Client: The target is the ribonuclease P protein component from Candidatus Firestonebacteria.

Target sequence: MIDSLTSNEVKKLFEKGKRIRGRDISLIIGESGSGHFRFAVLPAKVKPAVKRNAVRRAVREAVRNLREELPKKKTAAIITSEKILKKSKEEILSIVKKMFTESGLL

Starting nanobody, numbered sequentially along the chain: QVQLQESGGGLVQAGGSLRLSCVASGRTSKRYRDVWFRQAPGKERKFVAAIGPRGTDYAESVKGRFTISRDNAKNTVHLQMNSLKPEDTAVYYCHSRDLESSDDYWGKGTQVTVSS

Folding the sequences together gives this model.
Amino acid sequence: MIDSLTSNEVKKLFEKGKRIRGRDISLIIGESGSGHFRFAVLPAKVKPAVKRNAVRRAVREAVRNLREELPKKKTAAIITSEKILKKSKEEILSIVKKMFTESGLL
Amino acid sequence: QVQLQESGGGLVQAGGSLRLSCVASGRTSKRYRDVWFRQAPGKERKFVAAIGPRGTDYAESVKGRFTISRDNAKNTVHLQMNSLKPEDTAVYYCHSRDLESSDDYWGKGTQVTVSS
């Protein structure tokens, strides 16, 4: 599992990826040729670097807990706001798990 | 070739119960994530319940009423549906992903109709 995407990979996702909008997070899903699930967390409209990094860390932890069930042939961009930081670790995991299952990532 | 076959659908009065089954054949590994989806007429397919190595998950609309379970000896996943509502009317689909290969499989669905 790889928790970053290059600028080119992000660009390809926005151009060709399947978009799924949710209440707390949104996804853009594409294919991976690396043999690993690859993803990036993209904080939306979050200006302070400290808060952007906190959003990335919180969502990455939730995704890491799912790693055994993640598809090796997919990439994802996970888009969310700083409002995710008001939720507990258990709530964030539940949100990510639900979105991943509904989108076919799980 | 893995194949999935759903059964147990039918017509039931609101407040009633049904038990769906999804029987898998041709499985070659032991690690799967199995999911029930449903699709109402004119609507997109929606998640209902999942069971995998990390446990179970439920859509909020079915928590407390539906229970997913798995009998590994029979390669069967069940969905126990209690306190059924007209809103639960849909075709229910079984989905399975092999966690070793990442290949996934779909059943053909079973109709559940809940009358008021």

Consultant: All structures and effects on binding here come from a prediction model, so they are presumably reasonable guesses rather than measurements.

Client: The first variant is R33→L + R97→F. The nanobody's R33, in CDR1, forms a salt bridge with target E69, hydrogen-bonds to T101 and touches L106. Its R97, in CDR3, hydrogen-bonds to the target backbone at E69, G104, L105 and L106.

Consultant: The predicted effect is negative, with no reliable pose. Neither new side chain can donate hydrogen bonds, though the pair doesn't reveal which mutation matters.

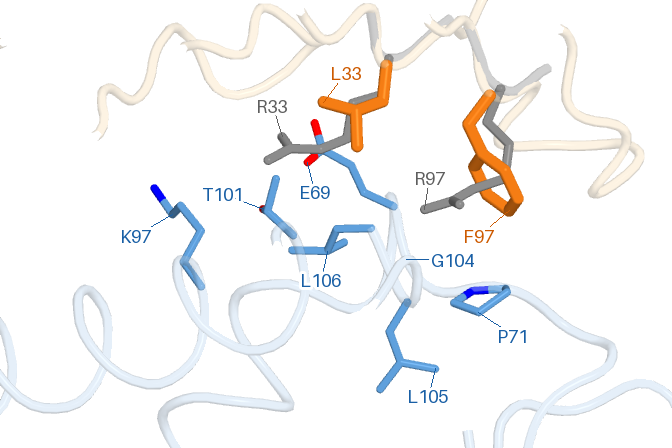
R33→L + R97→F laid onto the earlier pose near target E69, T101 and L106, with old side chains gray, new ones orange and target residues blue. Dashes in these pictures mark polar contacts in a single prediction; only those that persist from model to model count as bonds in the text.

Client: What about R97→G alone, at that same backbone contact?

Consultant: It is predicted to impair binding, and the placement becomes uncertain. Arginine can reach several backbone carbonyls at once, which glycine presumably cannot replace.

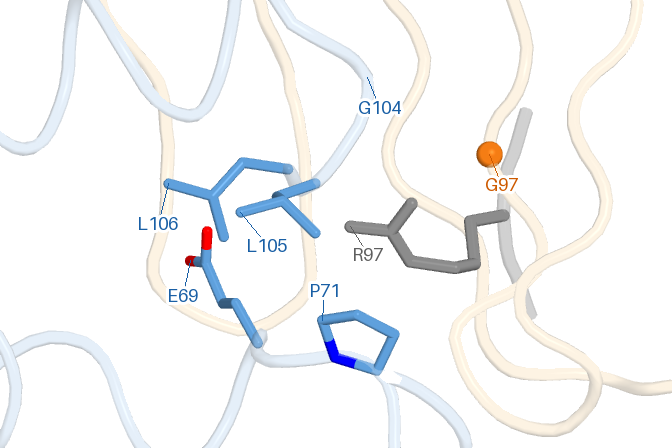
R97→G beside target E69, G104, L105 and L106.

Client: L99, in CDR3, rests against target E69. How does L99→V fare?

Consultant: It comes out behind in the prediction, without a dependable binding mode. Valine may be too short to fill leucine's place.

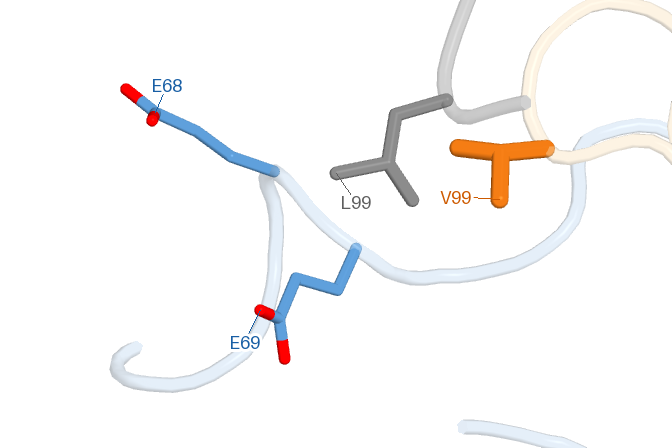
L99→V near target E68 and E69.

Client: And R33→K, at the salt bridge to target E69?

Consultant: Predicted binding is weaker, and the docking is unclear. Lysine keeps the charge, so arginine's broad guanidinium group may be needed to engage target E69 and T101 together.

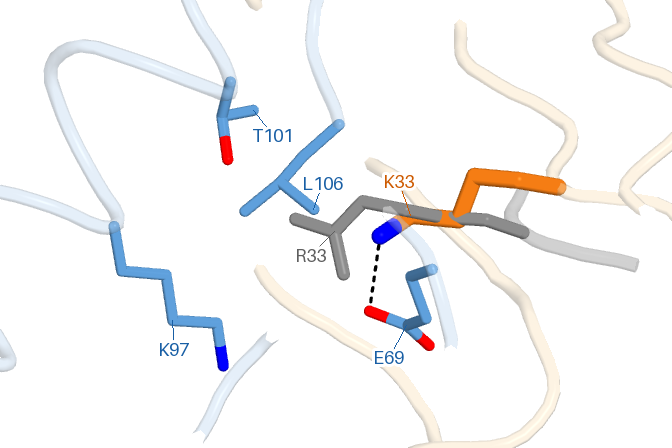
R33→K with target E69, T101 and L106.

Client: Does R33→Q suit those same partners?

Consultant: That is a predicted loss, with no settled pose. Glutamine can hydrogen-bond, but is shorter and uncharged, so it probably cannot serve both.

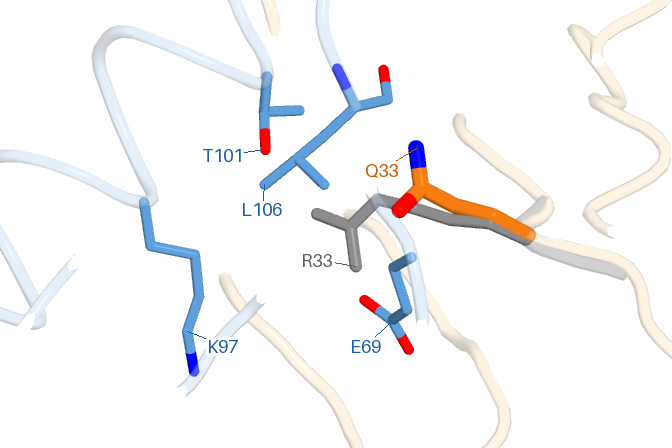
R33→Q overlaid on the earlier pose, near target E69, T101 and L106.

Client: What happens with L99→Y, where leucine meets target E69?

Consultant: The predicted effect is negative, and no convincing complex emerges. The aromatic ring may be too bulky here.

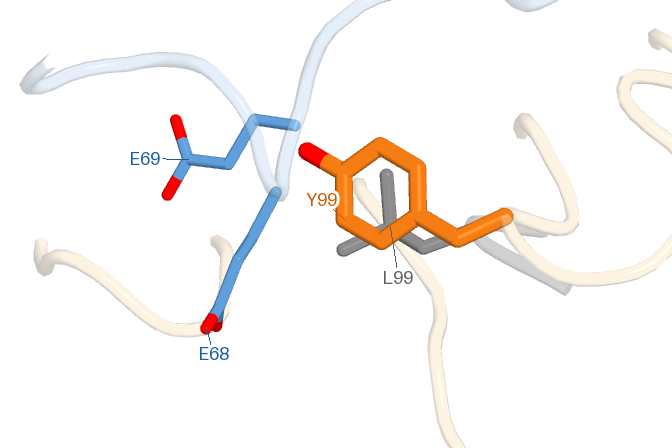
L99→Y beside target E68 and E69.

Client: And L99→M at that contact?

Consultant: Methionine comes out behind in the prediction, its pose uncertain. It is hydrophobic and similar in size, which suggests leucine's branched shape matters.

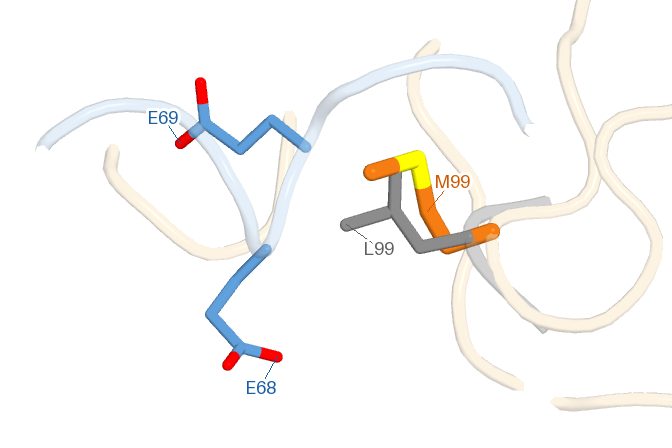
L99→M next to target E68 and E69.

Client: L99→R puts a positive charge where leucine touches target E69.

Consultant: It is predicted to impair binding, leaving no trustworthy pose. Opposite charge evidently isn't enough, perhaps because the nanobody's R33 already pairs with that glutamate.

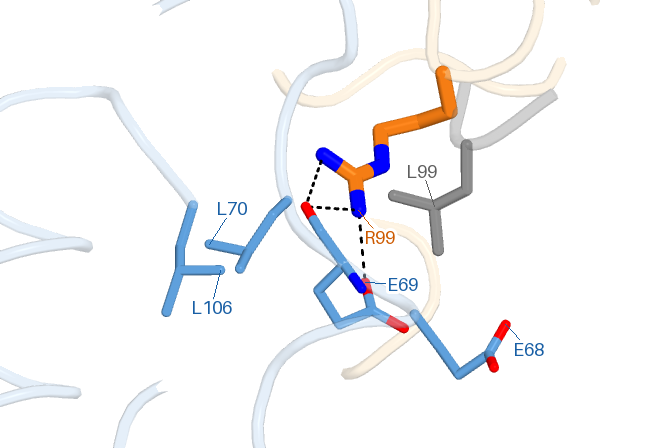
L99→R among target E68, E69, L70 and L106.

Client: Consider D57→S + D103→E. D57, in CDR2, lies against target K97 and forms a salt bridge with it, while D103, in CDR3, pairs with target K73.

Consultant: Predicted binding is weaker, and the model cannot place the nanobody reliably. One mutation removes a charge and the other extends its reach; either could be responsible.

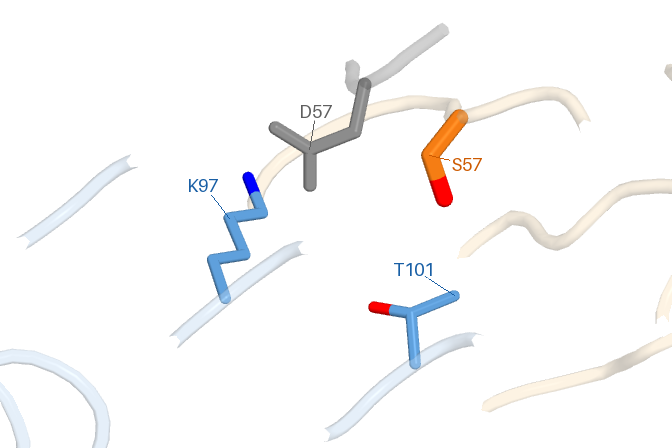
D57→S near target K97 and T101.

Client: P53, in CDR2, sits against target E69. What does P53→L do?

Consultant: It brings a predicted gain and becomes the working design. L53 contacts both target E68 and E69, and its backbone hydrogen-bonds to E69. Replacing proline frees a backbone NH, which, with the wider packing, plausibly outweighs two lost contacts: nanobody R31's hydrogen bond to target E68 and nanobody R54's packing against E69.

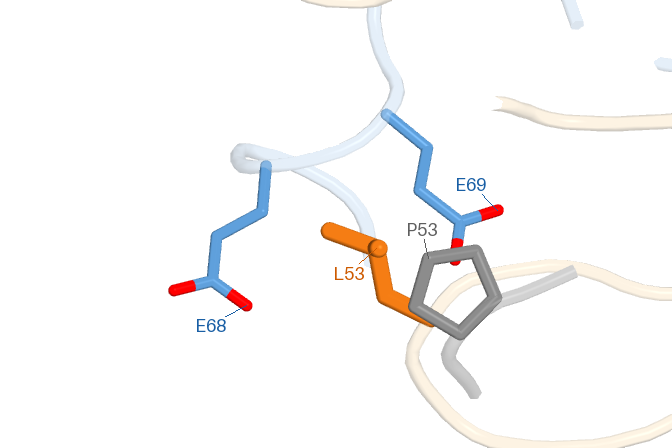
P53→L against target E68 and E69.

Client: From there, what about L53→F, with leucine covering target E68 and E69?

Consultant: It comes out behind in the prediction, so L53 stays. Phenylalanine keeps the same contacts, and nanobody R31 even regains its hydrogen bond, so the contacts don't explain the loss.

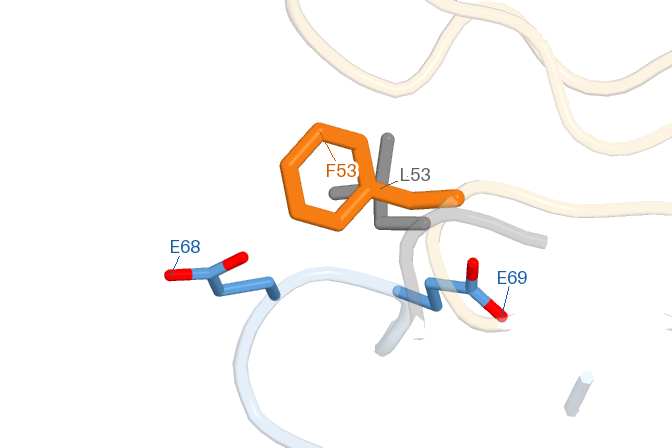
L53→F alongside target E68 and E69.

Client: How about L99→P, at the leucine that leans on target E69?

Consultant: The predicted loss is large, with no credible pose. Besides giving up leucine's shape, proline restricts the backbone and may distort CDR3.

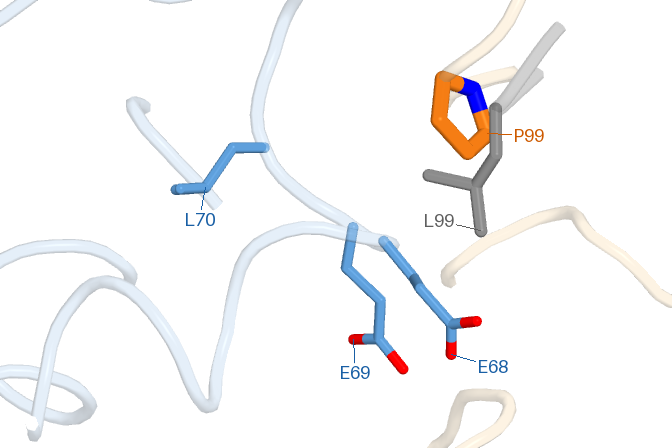
L99→P superimposed on the earlier pose, near target E68, E69 and L70.

Client: Take S29→D + S102→D. S29, in CDR1, has no stable target contact. S102, in CDR3, hydrogen-bonds to target K72's backbone and touches K73.

Consultant: The predicted effect is positive, and both mutations join the working design. D102 packs against target P71, K72 and K73 and hydrogen-bonds to both lysines' backbones. Nanobody E60 gains a salt bridge to target K98, while nanobody R97 trades backbone bonds at target G104 and L105 for one at E69. A carboxylate should suit this positively charged loop, and D29 still makes no steady contact, but this variant doesn't separate their contributions.

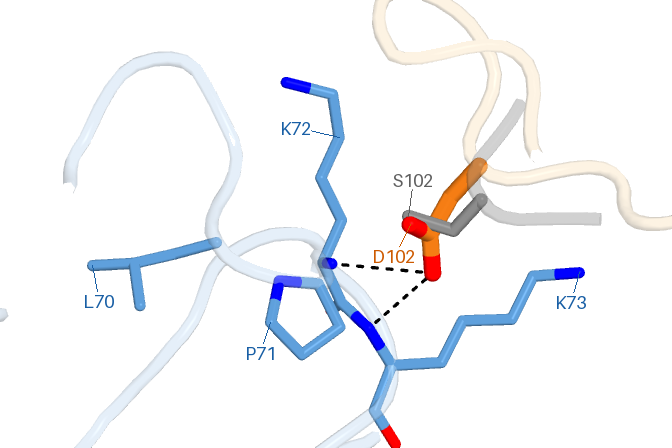
S102→D at target P71, K72 and K73.

Client: And D102→E, where the aspartate holds target P71, K72 and K73?

Consultant: Predicted binding is about unchanged, so D102 remains. Glutamate makes the same loop contacts, suggesting either acid fits. Elsewhere, gains and losses may cancel: for instance, nanobody V35 meets target T101, while nanobody E60 loses its salt bridge.

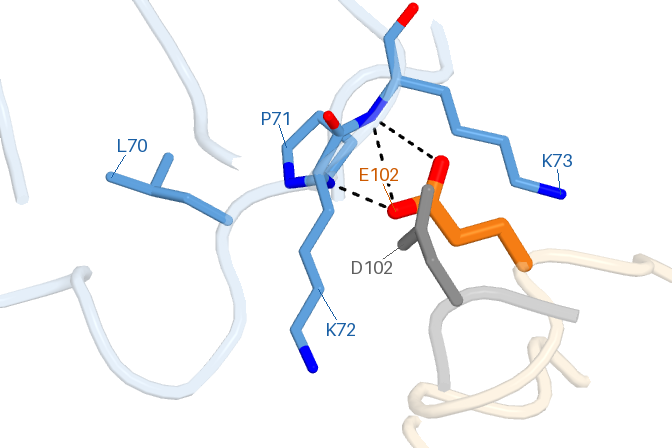
D102→E at target P71, K72 and K73.

Client: What about R33→L by itself, where arginine contacts target E69, T101 and L106?

Consultant: It is predicted to impair binding severely, and no clear pose survives. Leucine offers neither the salt bridge nor the hydrogen bond. Together with lysine and glutamine, it points to a specific need for arginine.

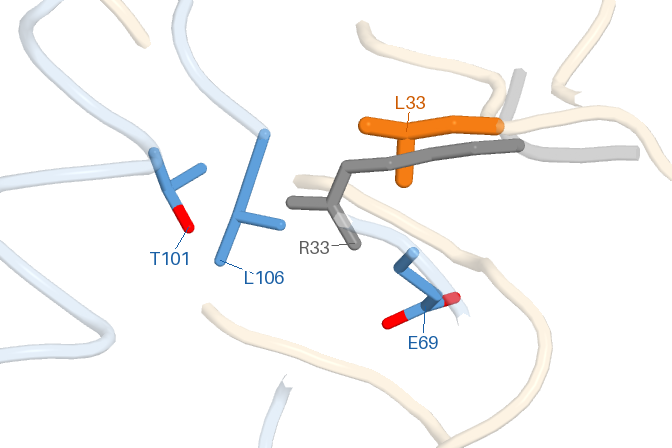
R33→L near target E69, T101 and L106.

Client: D57 now pairs with target K97 and touches T101. How does D57→F fare?

Consultant: Predicted binding is stronger, and F57 enters the working design. The ring lies against S94, K97 and K98 on a target helix. Lysines have long hydrocarbon stems, and covering them may be worth more than an exposed salt bridge. The nanobody's R33, V35 and R97 also gain packing on target E69, T101 and L106 respectively, although its E60 no longer pairs with target K98 and its R97 leaves target P71.

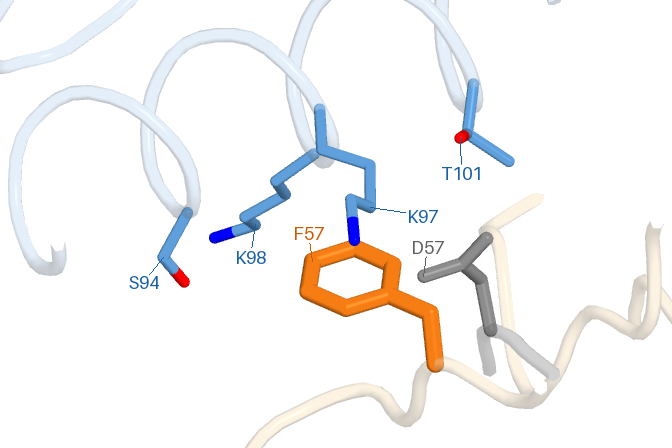
D57→F against target S94, K97 and K98.

Client: What of G52→Q + R97→I? G52, in CDR2, only grazes target E69. R97 hydrogen-bonds to that residue's backbone and touches target L106.

Consultant: The pair comes out far behind in the prediction, with no reliable placement. Losing arginine's hydrogen bond fits the earlier R97→G result, but glutamine might also crowd the interface, so the cause is unresolved.

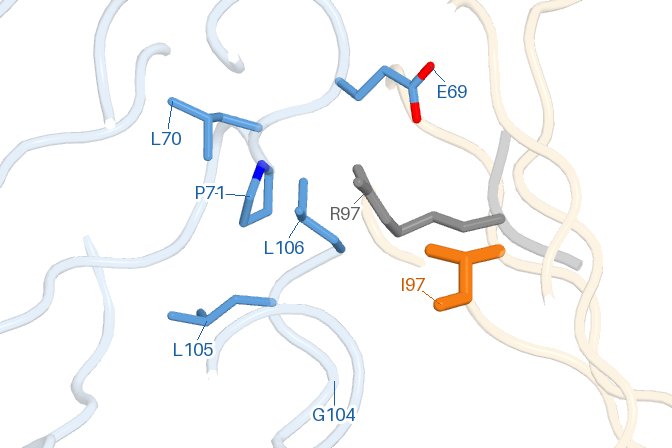
R97→I near target E69, P71 and L106.

Client: And D102→L, where aspartate packs on target P71, K72 and K73 and bonds to the lysines' backbones?

Consultant: That is a large predicted loss, and the binding mode is uncertain. Serine, aspartate and glutamate can all hydrogen-bond through their side chains; leucine cannot, which probably leaves the loop's backbone without a partner.

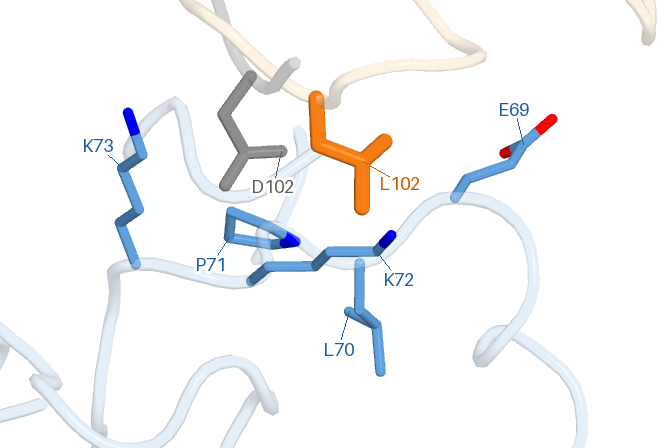
D102→L near target P71, K72 and K73.

Client: Which design is best overall?

Consultant: The one carrying S29→D + P53→L + D57→F + S102→D. Its predicted binding is far stronger than the starting nanobody's, and its interface is modelled with confidence.

Final sequence: QVQLQESGGGLVQAGGSLRLSCVASGRTDKRYRDVWFRQAPGKERKFVAAIGLRGTFYAESVKGRFTISRDNAKNTVHLQMNSLKPEDTAVYYCHSRDLESDDDYWGKGTQVTVSS

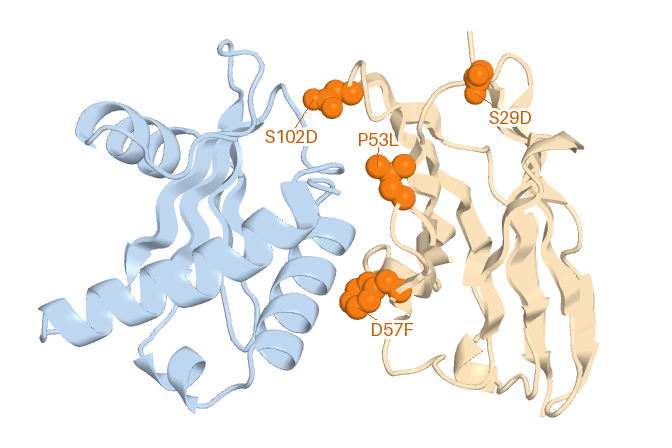
The whole final complex, with the target pale blue, the nanobody pale orange and the side chains that differ from the start as orange spheres.

Client: So what does this target want from a binder?

Consultant: The predictions favor an interface centred on target E69. Nanobody R33 pairs with its charge and reaches target T101, R97 bonds to its backbone, and both arginines touch target L106. Leucines at binder positions 53 and 99 pack against E69 too, with L53 adding a backbone hydrogen bond.

On one flank, the predictions favor an acid, aspartate or glutamate, at binder position 102 to hydrogen-bond with the backbone of target K72 and K73. On the other, they favor phenylalanine at binder position 57, across target S94, K97 and K98. In the final model, nanobody R54 and E100 add salt bridges to target E68 and K72, while V35 and F47 cover target T101, though no variant tests those four.

The predictions argue against replacing R33, even with lysine, or giving up R97. They also disfavor every replacement tried for L99, proline or phenylalanine at binder position 53, and a hydrophobic residue such as leucine at binder position 102.